An arginine on one helix of the target, an archaeal 3-oxoacid CoA-transferase, is the landmark of this site: the starting nanobody lays its CDR3 against it and hydrogen-bonds to it through the loop's backbone. Every structure here is modelled, and every verdict on binding is predicted from those models rather than measured.

Target sequence: MNFSKTELMAIAAARMIAKSQAKTIFVGTGLPLLAATLAARLYMHEITLIYESGGISHAPRHLPISVADTRTYKGGFMTTTMDYVMSLASTGRIDLGLLGGAQIDPYGNLNTTVIGSWEKPSVRLPGSGGANEVGSLSNKVMIIMRQDKRKFVPKVDFITTPGWLQGGDSRKEAGLPTPSGPWMVVTQLGLYDFNGKNKRMRLIALMPGVSLDEVQANSSFEIEVASNVGAICDPTEEEIKILRDIDKYKILTGKEE

Starting nanobody: EVQLVESGGGLVQPGGSLRLSCAASGFPFSFFYMSWVRQAPGKGLEWIGRIRVKGSTNYNPSLESLVTISRDNSKNTLYLQMNSLRAEDTATYYCARDLGSSPSGIDGLDYWGQGTTVTVSS

Numbering runs sequentially along each chain, not by an antibody scheme. At the outset, the binder's CDR3 covers target Arg15 and Lys19, CDR1 rests on Leu42 and Tyr43, and CDR2 reaches Cys233 and Glu237. Each candidate is made from the template, meaning the best design so far.

The first candidate changes binder glycine 26 in CDR1 and serine 102 in CDR3, both to aspartate, and ranks far worse. Gly26 has no lasting contact, while Ser102 only grazes target Ala231, Ile232 and Cys233. The variant cannot be placed reliably on the target, and such sparse contacts do not explain why.

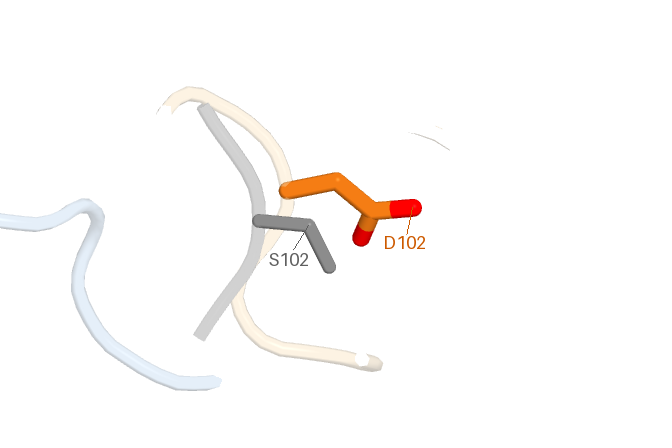
Serine 102 to aspartate, overlaid on the template's pose, with the old side chain gray and the new one orange; target residues, blue in close-ups, are too distant to appear here. The close-ups each come from a single predicted structure, whose polar contacts are dashed; some don't hold up in repeat predictions, and the text doesn't count them.

Changing binder phenylalanine 32 to tyrosine and arginine 97 to tyrosine makes the nanobody far less likely to bind, by the model. In the template, Phe32 of CDR1 lies against target Leu42 and Tyr43, and Arg97 of CDR3 hydrogen-bonds to the Tyr43 backbone. No dependable binding mode remains, and either substitution could have upset this shared patch.

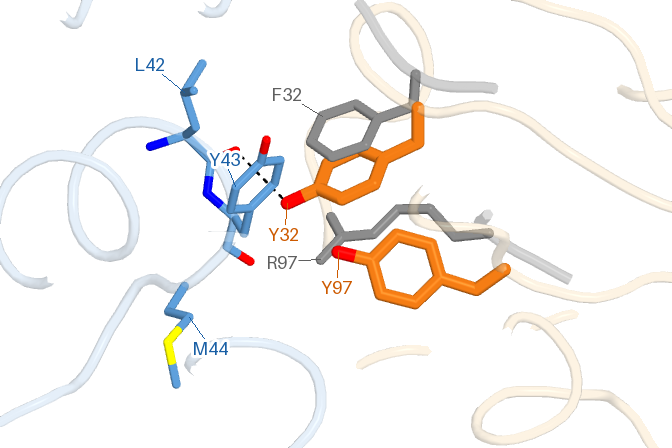
Phenylalanine 32 to tyrosine and arginine 97 to tyrosine, beside target Leu42, Tyr43 and Met44.

Binder phenylalanine 32 to histidine, made alone, is predicted to stabilize the complex. His32 keeps the packing against target Leu42 and Tyr43 and adds a hydrogen bond to the Leu42 backbone. Imidazole probably suits this spot because it combines a flat ring with nitrogens that can pair with exposed backbone. This candidate becomes the template.

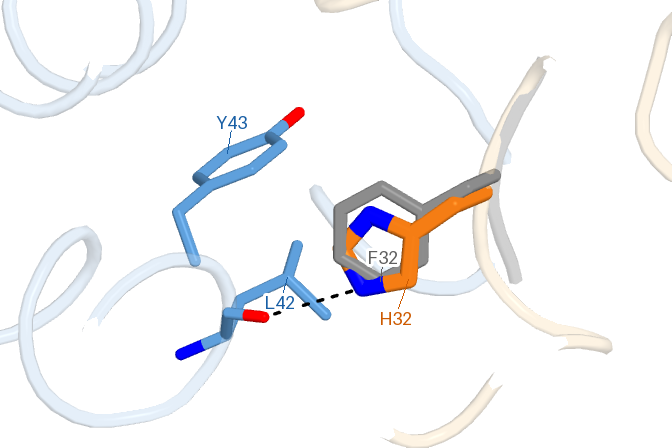
Phenylalanine 32 to histidine, with target Leu42 and Tyr43.

The next candidate pairs binder phenylalanine 31 to tyrosine with proline 103 to leucine, which is expected to reduce affinity sharply. Beforehand, Phe31 in CDR1 contacts target Leu42 and Glu238, and Pro103 in CDR3 sits on Gly230 and Ala231; afterwards, the nanobody's position is uncertain. Losing proline's rigidity could loosen CDR3, but this pair alone cannot assign the blame.

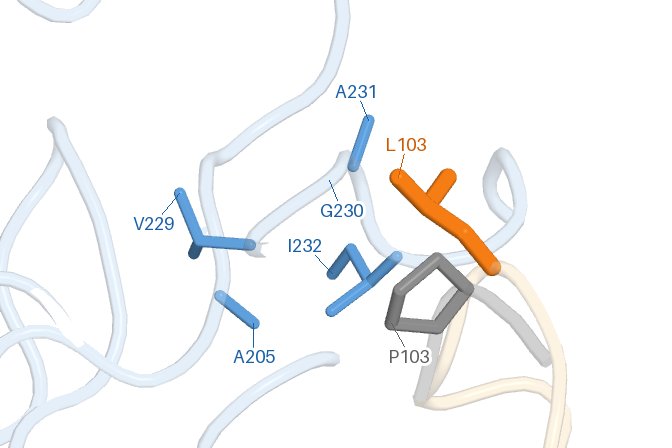
Proline 103 to leucine, overlaid on the template's pose, near target Ala205 and Val229 through Ile232.

With binder valine 53 to leucine in CDR2 and serine 101 to leucine in CDR3, the design ranks far better. Val53 has no consistent partner, whereas the longer Leu53 reaches target Thr236. Ser101 packs only against target Arg15, while Leu101 also covers Met16 and Lys19. Arginine and lysine have long aliphatic stems beneath their charges, so together with methionine they offer a plausible seat for leucine.

Added nonpolar packing seems to outweigh the loss of binder Pro103's contact with target Ala231, although each leucine's share is unknown. Both are carried forward with His32.

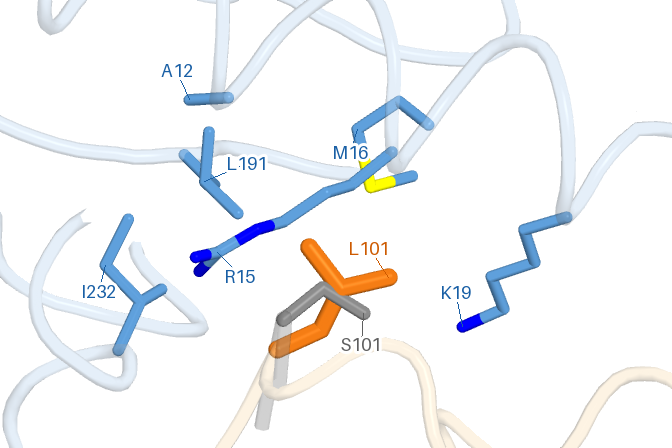
Serine 101 to leucine, among target Ala12, Arg15, Met16, Lys19, Leu191 and Ile232.

On this template, binder histidine 32 to tyrosine is predicted to destabilize the complex severely. Histidine's packing on target Leu42 and Tyr43 and its bond to the Leu42 backbone give way to an unresolved interface. Since phenylalanine is accommodated here, the likely difficulty is tyrosine's added hydroxyl, which lengthens the side chain and cannot occupy the place of histidine's nitrogen.

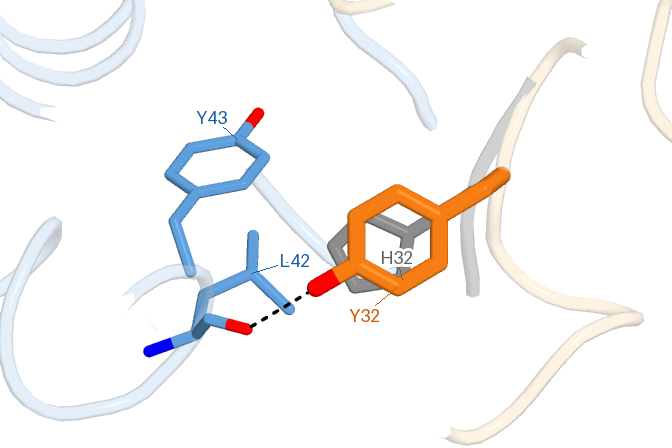
Histidine 32 to tyrosine, next to target Leu42 and Tyr43.

A candidate with two CDR3 substitutions, leucine 99 to tryptophan and tyrosine 111 to phenylalanine, ranks far worse. Binder Leu99 nestles among target Arg15, Ala18, Lys19 and Tyr43, with its backbone bonded to Arg15, while Tyr111 merely brushes target Gln21. The model finds no convincing arrangement for the variant. An indole too bulky for leucine's niche is the natural suspect, though it is not tested alone.

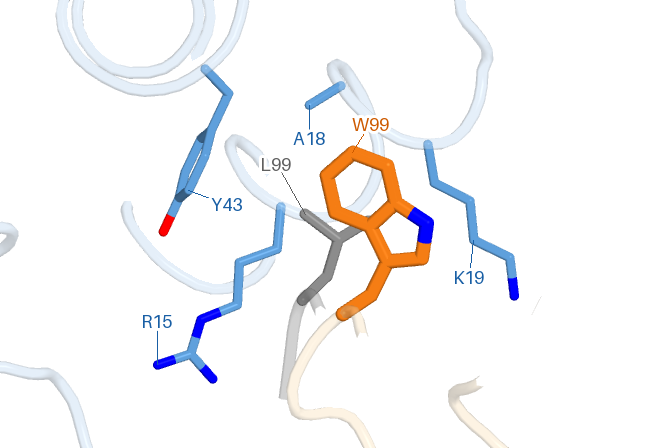
Leucine 99 to tryptophan, with target Arg15, Ala18, Lys19 and Tyr43.

A steep drop in affinity is expected from binder arginine 97 to glutamate. The template's arginine both leans on target Tyr43 and hydrogen-bonds to its backbone; with glutamate, the complex has no trustworthy geometry. Glutamate is shorter, oppositely charged and unable to donate a hydrogen bond to a carbonyl, and any of these may contribute.

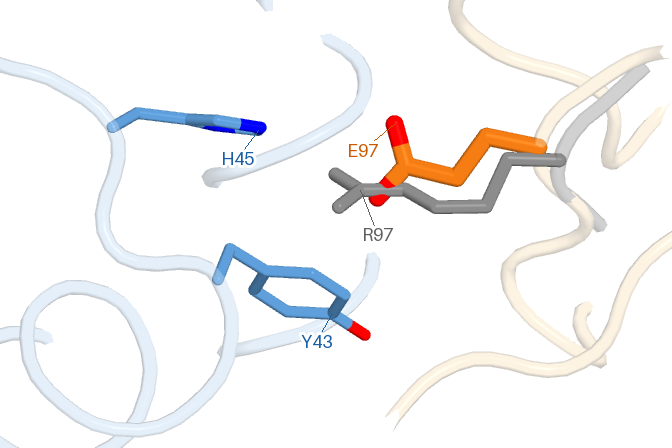
Arginine 97 to glutamate, near target Tyr43 and His45.

Binder leucine 101 to phenylalanine leaves the design much less likely to bind, by the model. Leucine's fit across target Arg15, Met16 and Lys19 is not replaced by any well-defined interface. Hydrophobicity alone appears insufficient: a spot that accepts serine and leucine may lack room for a rigid aromatic ring.

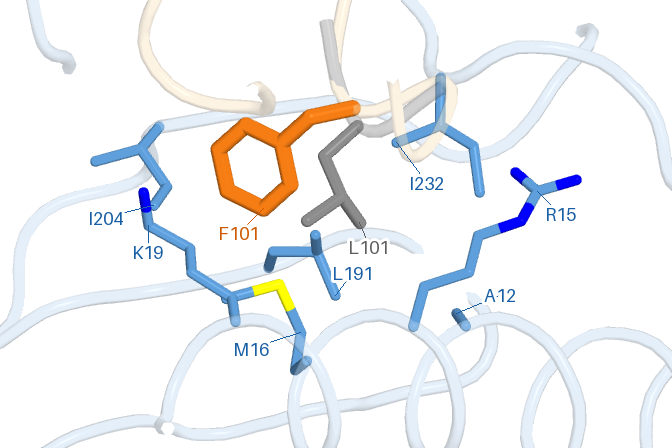
Leucine 101 to phenylalanine, amid target residues including Arg15, Met16, Lys19, Leu191 and Ile204.

Combining binder tyrosine 33 to aspartate with tyrosine 111 to asparagine gives a candidate that ranks worse. Tyr33 in CDR1 lies over target Cys233 and Thr236 and bonds to the Asp234 backbone, whereas the short Asp33 only skims Thr236. Binder Arg52 picks up a bond to that backbone, apparently without making up the difference. Position 111 keeps its faint touch on target Gln21, so the missing ring at 33 is the likelier cause.

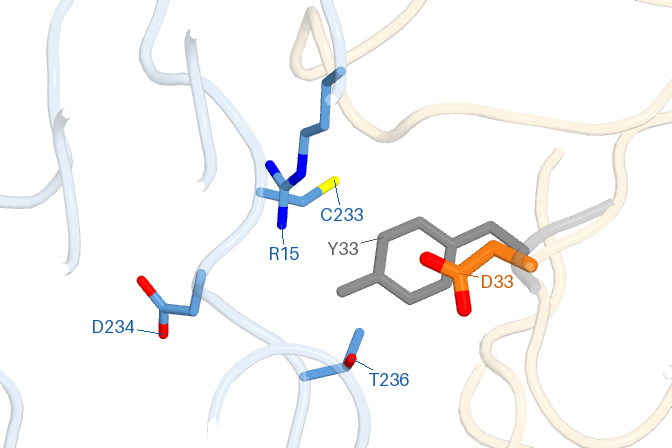
Tyrosine 33 to aspartate, with target Arg15, Cys233, Asp234 and Thr236.

Together, binder phenylalanine 31 to methionine and leucine 101 to asparagine are predicted to destabilize the complex greatly. One replaces the ring against target Leu42 and Glu238 with a flexible chain; the other puts a polar amide where leucine meets Arg15, Met16 and Lys19. Both could weaken packing, but the variant has no reliable placement from which to judge.

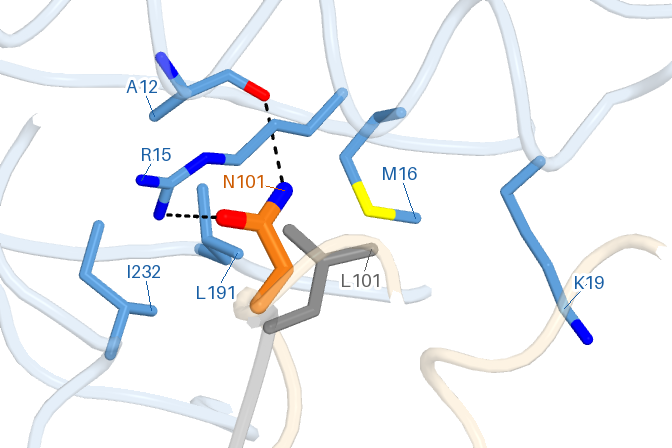
Leucine 101 to asparagine, among target Ala12, Arg15, Met16, Lys19, Leu191 and Ile232.

The candidate carrying binder proline 28 to valine in CDR1 and tyrosine 111 to proline in CDR3 ranks far worse. Marginal contacts with target Leu42 and Gln21 disappear, and binder Asp110 bonds to Gln21 through its side chain instead of its backbone. These small shifts hardly explain so large a fall; proline may distort the base of CDR3.

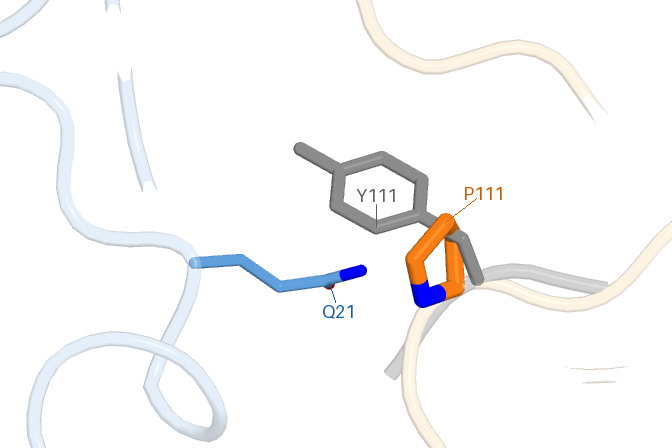
Tyrosine 111 to proline, beside target Gln21.

Binder lysine 54 to histidine, in CDR2, is expected to reduce affinity. A salt bridge with target Glu237 becomes a hydrogen bond. Histidine is mostly uncharged at neutral pH, so the carboxylate probably loses a full complementary charge.

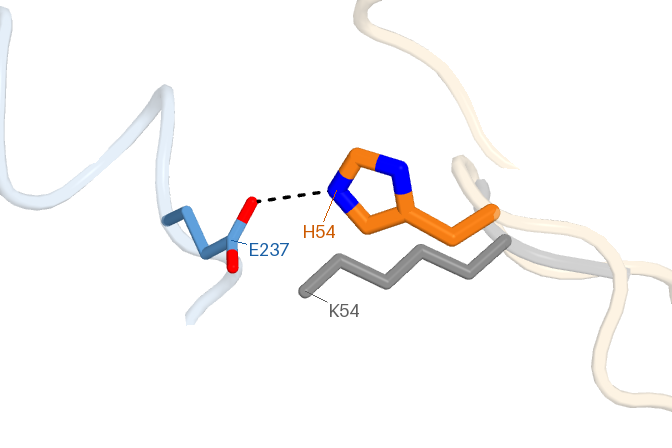
Lysine 54 to histidine, with target Glu237.

Changing binder proline 28 to threonine and phenylalanine 31 to tyrosine makes the design more likely to bind, by the model. Thr28 gives up proline's glancing contact with target Leu42, and Tyr31 meets Leu42 and Glu238 just as phenylalanine does, so the contacts do not explain the gain. Both substitutions are kept. Tyrosine's acceptance here suggests that proline 103 to leucine caused the earlier pair's decline, although the templates differ.

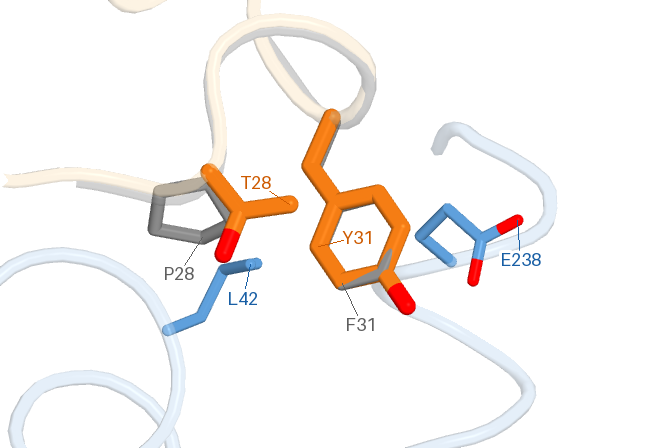
Phenylalanine 31 to tyrosine and proline 28 to threonine, with target Leu42 and Glu238.

That candidate is the best overall. It carries Thr28, Tyr31, His32, Leu53 and Leu101, ranks far better than the starting nanobody, and has a confidently predicted interface.

Final nanobody: EVQLVESGGGLVQPGGSLRLSCAASGFTFSYHYMSWVRQAPGKGLEWIGRIRLKGSTNYNPSLESLVTISRDNSKNTLYLQMNSLRAEDTATYYCARDLGLSPSGIDGLDYWGQGTTVTVSS

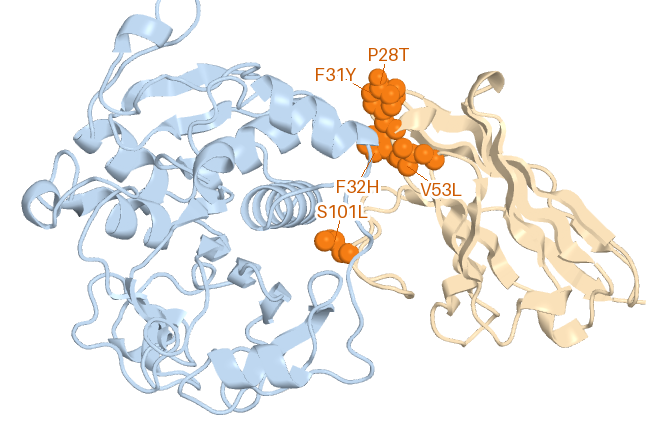
The whole final complex, with the target pale blue, the binder pale orange and side chains that differ from the start as orange spheres.

The predictions favor a binder whose CDR3 sets medium-sized aliphatic side chains, Leu99 and Leu101, against the target helix bearing Arg15 and Lys19. The loop's backbone supplies hydrogen bonds to target Arg15, Lys19, Gln21 and Cys233. Around target Leu42 and Tyr43, the preferred binder residues are an aromatic at 31, histidine at 32 and arginine at 97, the last two combining packing with bonds to target backbone. Along the target stretch from Cys233 to Glu238, the model favors binder tyrosine at 33, leucine at 53 and a positively charged lysine at 54.

The clearest things to avoid in the binder, each tested alone, are tyrosine at 32, glutamate at 97, phenylalanine at 101 and, less severely, histidine at 54. Aspartate at 33 or 102, tryptophan at 99, asparagine at 101, leucine at 103 and proline at 111 also look unfavorable, but that evidence comes only from paired substitutions.